Minibinder variants against guanylate kinase

The target is guanylate kinase from a Gammaproteobacteria bacterium.

Target sequence: MTPRLFVVSAPSGTGKTTIVKRLVEENPGVSLAVSHTTRPPREREQDKRDYYFVSDTAFDEIRGDNGFLEHADVFGNRYGTSRREVSEKLASGCQVILEIDWQGAEQVRRAKPDAQGIFLLPPSREELEKRLRGRNTDKPEVVERRFSEARHDVRKWTDFHYVLVNDDIDETCRRMSKILTGDGAQYAVSDLRHRARVEELIGADDW

Starting minibinder: QPSRRYGYLTADDQADDLIAWVRYMTGGRLIRSAAELLAVLQASPQGRKMLAYFVRRNAFDSPEEAARAVYARYQELLRQ

Co-folded model of the target and the binder:
């Protein structure tokens, strides 16, 4: 089986990280691409496991050498996925998962056209909104902005090769495994039955 | 937990990054007030940048109000 890069994206609040973590843990032939960040590690994070935690100068050196497949500033911190990280993981013979947002996925699509894109959707608008509501003390205009951004993000699923609705974690992981092994054609965005089913399940006309 | 790379959902997610920066800047020293937390964030260009994003993103009326929210979250995390 030819190793490939799979970019996994989702609207915030879909549970993408849980799915990806479990998939990597349960499938020895699957590896996670570890990204770079300029933020300091949180208490339980480890360098070279959760991120390569680097200085702004080191980040700029990679960027200046065209060394990133994708990079972004997110809430005052810098994140990027190096070409070297991906190439080394692929050379080891693993299927490689890169967990990023749709903006990063667009960059990867341009930089590495053979990468495959997988988009995860929440099971409903209501479930997504529940996850985005936050504290009761958050201002209504802030919460509405989160919803608006999430609705915009949801619409990006048609730009990907595959789409899955993440309702049951076990089933989502099983379907992901089929995509990673070349048996996922039924989950392709280009498959008209699947596309229509996804639109029906998430109520796409109501977004 | 949702991915923090590219998908900050709520004020708590954003506050957790500010707290990580404060712990980095202070070597993990206990922070005893919102005013002290604010001073640490304002002591560097990166801290000021992150605080400005947090203020704007959550529509706080001031950096002081934002720092109180971050400090409340800090106290919650200490109890875990």

All structures here are predicted, and every binding outcome is computed from them rather than measured.

1. The first round makes Y24R in binder helix 1, where the tyrosine rests against target P40. In this variant, predicted recognition of the target is intact. Arginine also lies against P40, which suggests that its aliphatic stem can stand in for the ring. The starting design is retained.

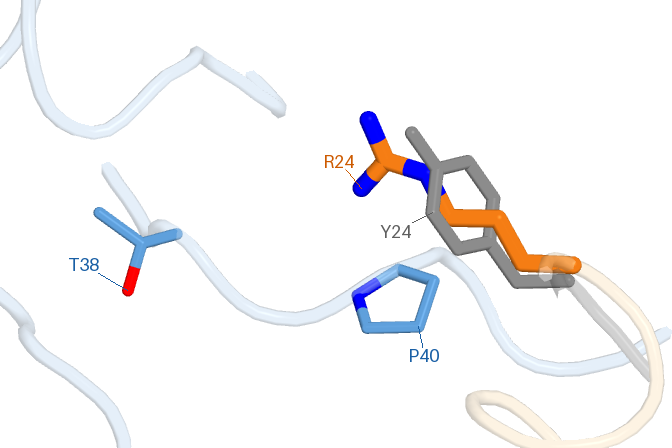
Y24R is shown with target T38 and P40, with the old side chain gray, the new one orange and target residues blue. In every panel, a dashed line is a polar contact in that particular model; the description keeps to bonds found in a majority of the models.

2. Q46N shortens a helix 3 glutamine that hydrogen-bonds to target N77 and the backbone of G76. The mutation is expected to weaken the complex. Asparagine only grazes these residues, while binder Y6 gains contact with target K16. The amide probably needs the extra methylene to reach its partners, and Q46 stays.

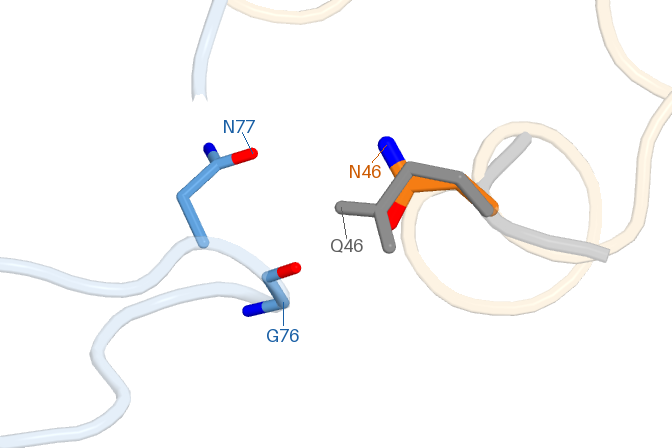
Q46N is shown with target G76 and N77.

3. Y24W puts tryptophan in place of the tyrosine lying against target P40. For this binder, the mutation is predicted to hinder binding. The indole still meets P40, but binder T10 loses contact with target R146. Since arginine is tolerated here, the bulky, rigid ring may be shifting how the binder sits. Y24 stays.

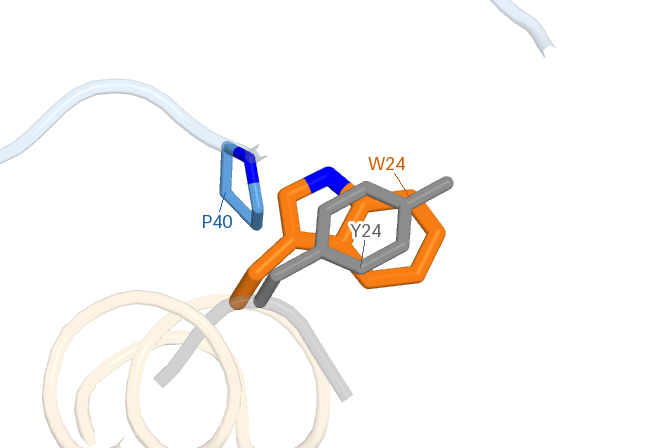
Y24W is shown with target P40.

4. R4D reverses a charge in the binder's N-terminal loop, where the arginine only brushes target Y51 and Y79. Placed in the best design so far, it leaves modelled binding about where it was. The aspartate lies against target S12, and binder Y8 gains a hydrogen bond to target N77. The loop seems able to rearrange without net benefit, and the mutation is not kept.

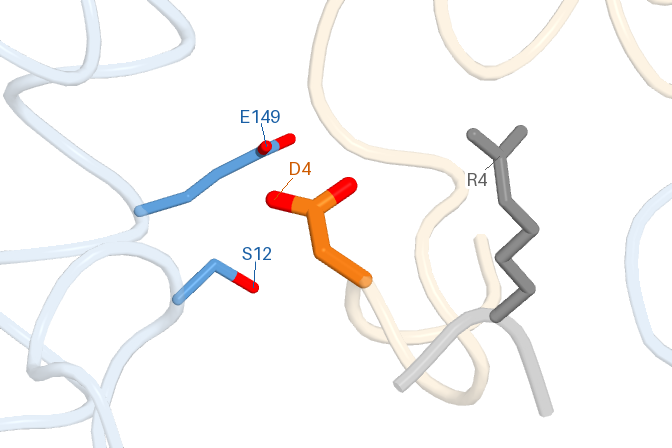
R4D is shown with target S12 and E149, with the old binder laid onto the new pose.

5. Y6R replaces a tyrosine in the same loop that leans on target D101. Judged against the best design so far, it confers improved predicted binding. The arginine makes only glancing contact with target V74, while binder T10 now meets target G134. A positive charge may suit the neighborhood of acidic D101, but this model shows no salt bridge between them, so the contacts do not clearly explain the gain. Y6R is carried forward.

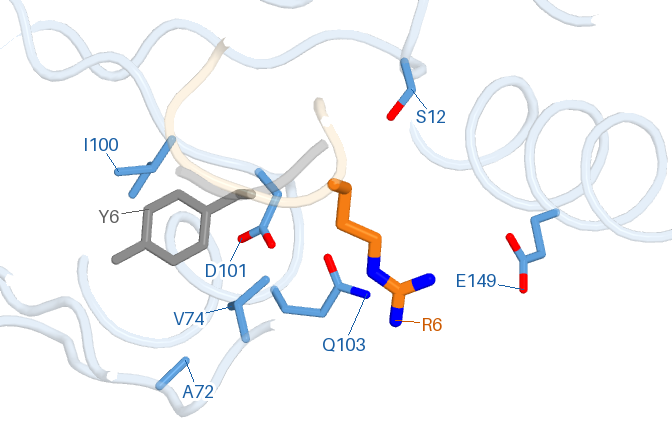
Y6R is shown with target residues including V74, D101 and Q103.

6. R57N changes a helix 3 arginine that forms a salt bridge with target E149 and a backbone hydrogen bond with target R145, whose like charge is close by. In this variant, computed recognition of the target is essentially unchanged. Asparagine keeps the backbone bond, adds further hydrogen bonding to R145 and touches target F75, while binder R5 loses contact with target D101. The new contacts and reduced repulsion plausibly offset the lost salt bridge. R57 stays.

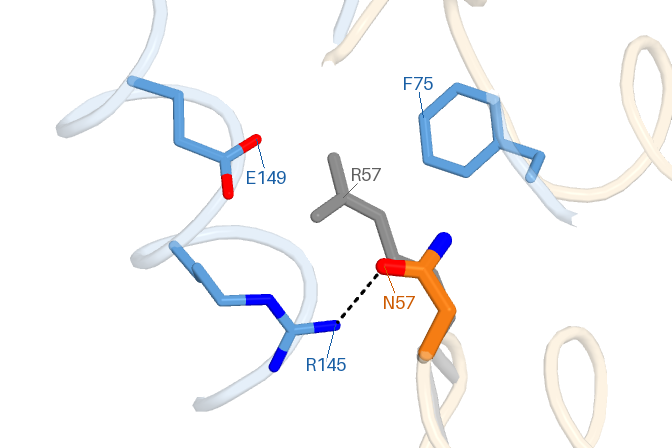
R57N is shown with target F75, R145 and E149.

7. E76P replaces a helix 4 glutamate that forms a salt bridge with target R135. The mutation is expected to weaken the complex greatly. Proline makes no lasting target contact, and binder D12 also loses its bridge to R135. Binder L9 and T10 part from target S12 and G134, although binder Y8 and R57 gain contacts with target P11 and R145. Proline removes the charge and probably distorts the helix too, effects that this round cannot separate. E76 stays.

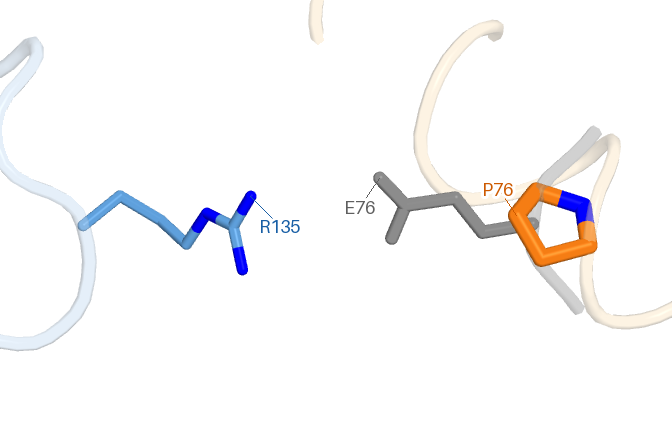
E76P is shown with target R135.

8. D17E lengthens a helix 1 aspartate that pairs with target R42 and lies against target F75. For this binder, the mutation hinders predicted binding. Glutamate keeps these contacts, but binder A20 separates from R42, and binder M50 trades target N77 for F75. Binder R6 gains a salt bridge to target D101. The longer side chain may nudge helix 1 out of a close fit, and D17 stays.

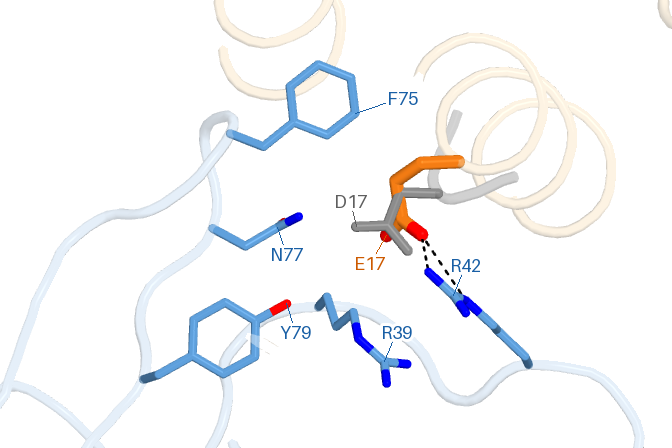
D17E is shown with target residues including R39, R42 and F75.

9. D16K reverses the charge of a helix 1 aspartate that sits against target R42. Placed in the best design so far, it shifts modelled binding sharply for the worse. Lysine finds no stable partner, and binder M50 loses contact with target N77. Repulsion from R42 is the likely cause, since an acid can complement a nearby arginine even without a direct salt bridge. D16 stays.

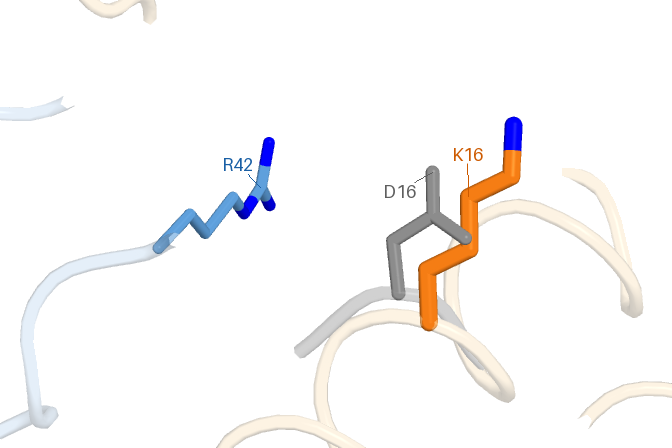
D16K is shown with target R42.

10. L9V trims a loop leucine that contacts target S12 and L132 and forms a backbone hydrogen bond with target R146. Judged against the best design so far, it confers no appreciable change in predicted binding. Valine preserves all these interactions, so a smaller hydrophobic side chain appears sufficient. The mutation is not kept.

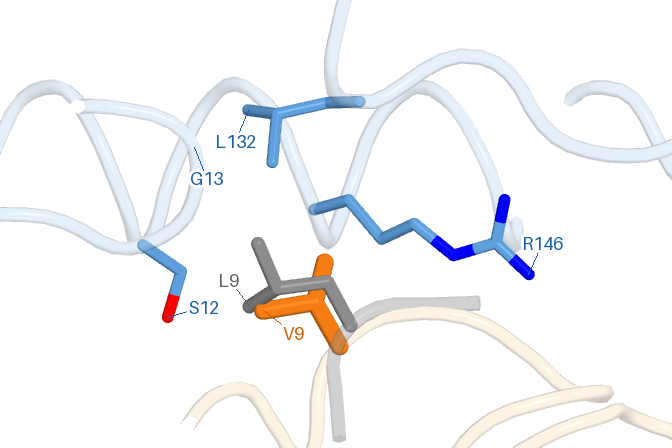
L9V is shown with target S12, G13, L132 and R146.

11. Q42A shortens a helix 2 glutamine that has no persistent contact with the target. In this variant, predicted recognition is intact. Alanine likewise stays clear of the target, although binder R57 gains contact with target R145. The position seems to lie outside the interface, and Q42 stays.

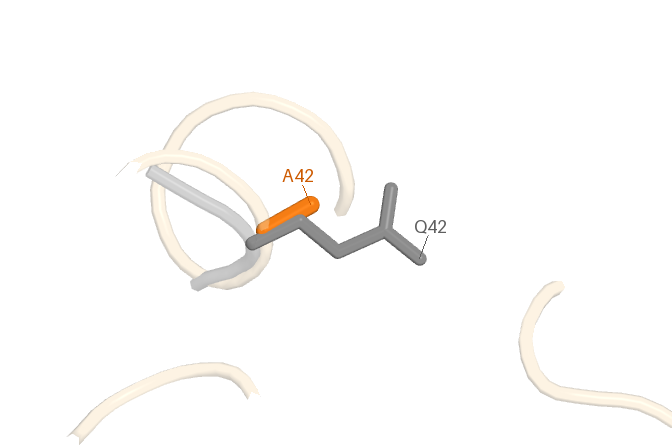
Q42A is shown, with no target residue close enough to be drawn.

12. S3A removes the hydroxyl from a loop serine that has no settled partner on the target. The mutation is expected to leave the complex about as strong as before. Alanine finds no partner either, suggesting that the hydroxyl contributes little. S3 stays.

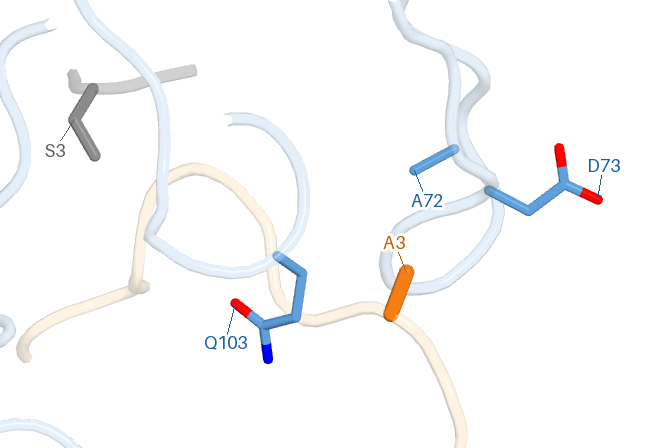
S3A is shown with target A72, D73 and Q103, with the old binder laid onto the new pose.

13. D12E lengthens a helix 1 aspartate that forms a salt bridge with target R135. For this binder, the mutation is predicted to help binding. Glutamate keeps the bridge, while binder W21 gains contact with target R39 and a hydrogen bond to target N77. Binder A59 meets target E141, and binder T10 leaves target G134. The added reach may let helix 1 hold R135 while settling more closely elsewhere. The same substitution is unfavorable at binder position 17, so the preferred length depends on the site. D12E is carried forward with Y6R.

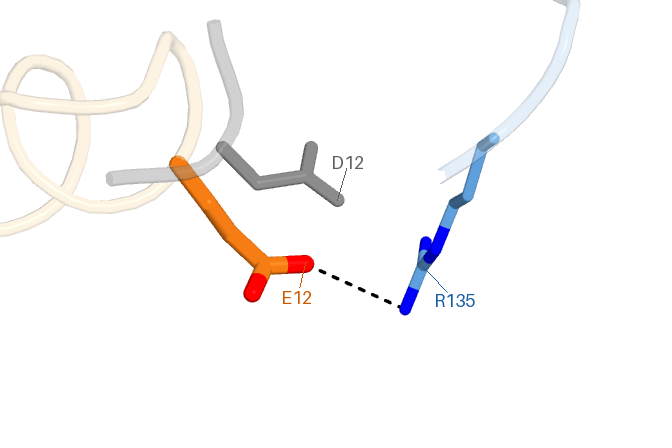
D12E is shown with target R135.

14. Y53L replaces a helix 3 tyrosine that covers target F75 and G76. Placed in the best design so far, it favorably shifts computed binding. Leucine touches only F75. Binder R5 loses its salt bridge to target E70 and its contact with target V74, and binder R57 loses its bridge to target E149. A compact hydrophobic side chain may fit the F75 ring better, though the contacts alone do not account for the gain. Y53L is carried forward as well.

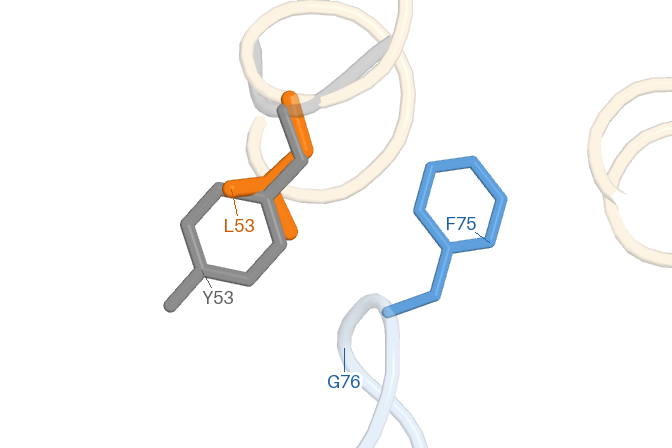
Y53L is shown with target F75 and G76.

15. Y8T changes a loop tyrosine that by now lies among target S12, E149, A150 and D153, hydrogen-bonding to D153 and the E149 backbone. Judged against the best design so far, it confers no clear change in predicted binding. Threonine retains only the S12 contact. The ring's interactions may be worth less than they appear, which would fit its having different partners, target V74, F75 and Y79, in the starting design. Y8 stays.

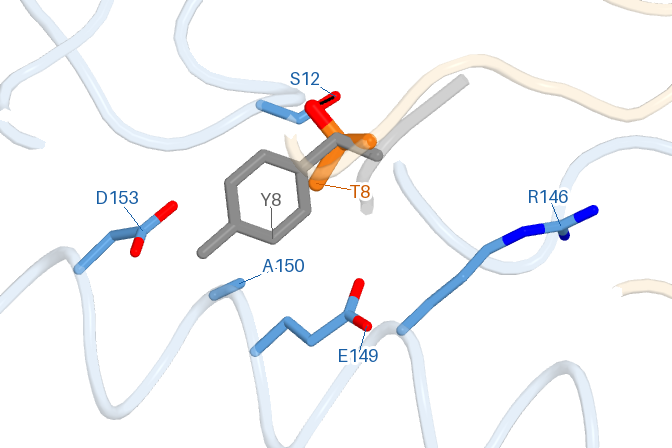
Y8T is shown with target S12, R146, E149, A150 and D153.

16. R23K exchanges a helix 1 arginine that lies along target E43 and forms a salt bridge with it. In this variant, modelled recognition of the target is preserved. Lysine keeps the salt bridge without the packing, so the charge probably matters more than the shape of the group carrying it. R23 stays.

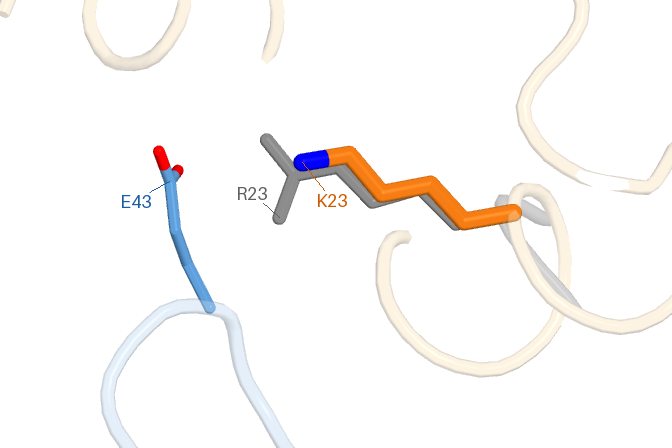
R23K is shown with target E43.

17. R5L replaces a loop arginine that touches target S12 and sits near the like charge of target K16. The mutation is expected to leave the strength of the complex about the same. Leucine rests against target D101, and binder R6 loses the salt bridge it has by now formed with that residue. Relief of repulsion may balance the loss, and R5 stays.

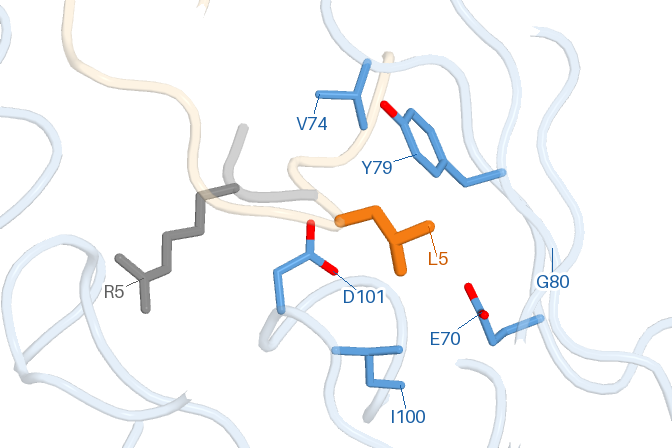
R5L is shown with target residues including E70, Y79 and D101, with the old binder laid onto the new pose.

The best design overall is Y6R+D12E+Y53L. It is predicted to bind far better than the starting design, and its interface is modelled with confidence.

Final sequence: QPSRRRGYLTAEDQADDLIAWVRYMTGGRLIRSAAELLAVLQASPQGRKMLALFVRRNAFDSPEEAARAVYARYQELLRQ

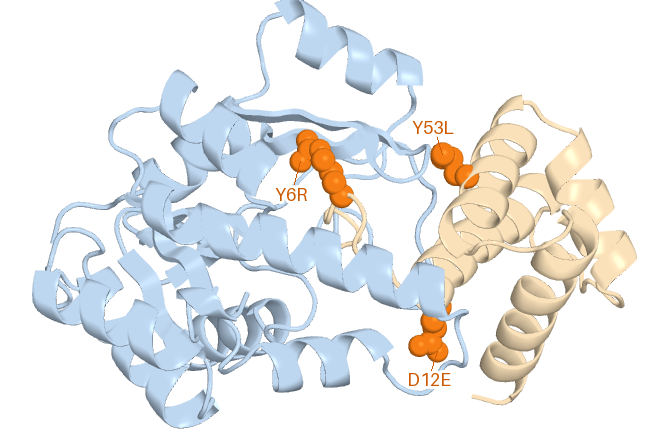
The final complex is shown with the target pale blue, the binder pale orange and the side chains that differ from the start as orange spheres.

The predictions favor a binder that meets this target's arginines with acids of suitable length. Target R135 is best served by glutamate at binder position 12, and the region around target R39 and R42 by aspartates at 16 and 17. Glutamate is also worth keeping at binder position 76, although only proline is tried there and its salt bridge is absent from the final model. Opposite target E43, position 23 accepts arginine or lysine.

Target F75 is the hydrophobic center of the modelled interface, surrounded by binder L9, L18, M50, L53 and F54, with leucine favored over tyrosine at 53. Beside it, binder Q46 and W21 supply hydrogen bonds to the target's G76–N77 segment, and binder position 24 covers target P40 with either tyrosine or arginine. In the binder's N-terminal loop, arginine is favored over tyrosine at 6, while the mutations tried at 3, 4, 5, 8 and 9 make little difference. The predictions argue most strongly against lysine at 16 and proline at 76, and also against glutamate at 17, tryptophan at 24 and asparagine at 46.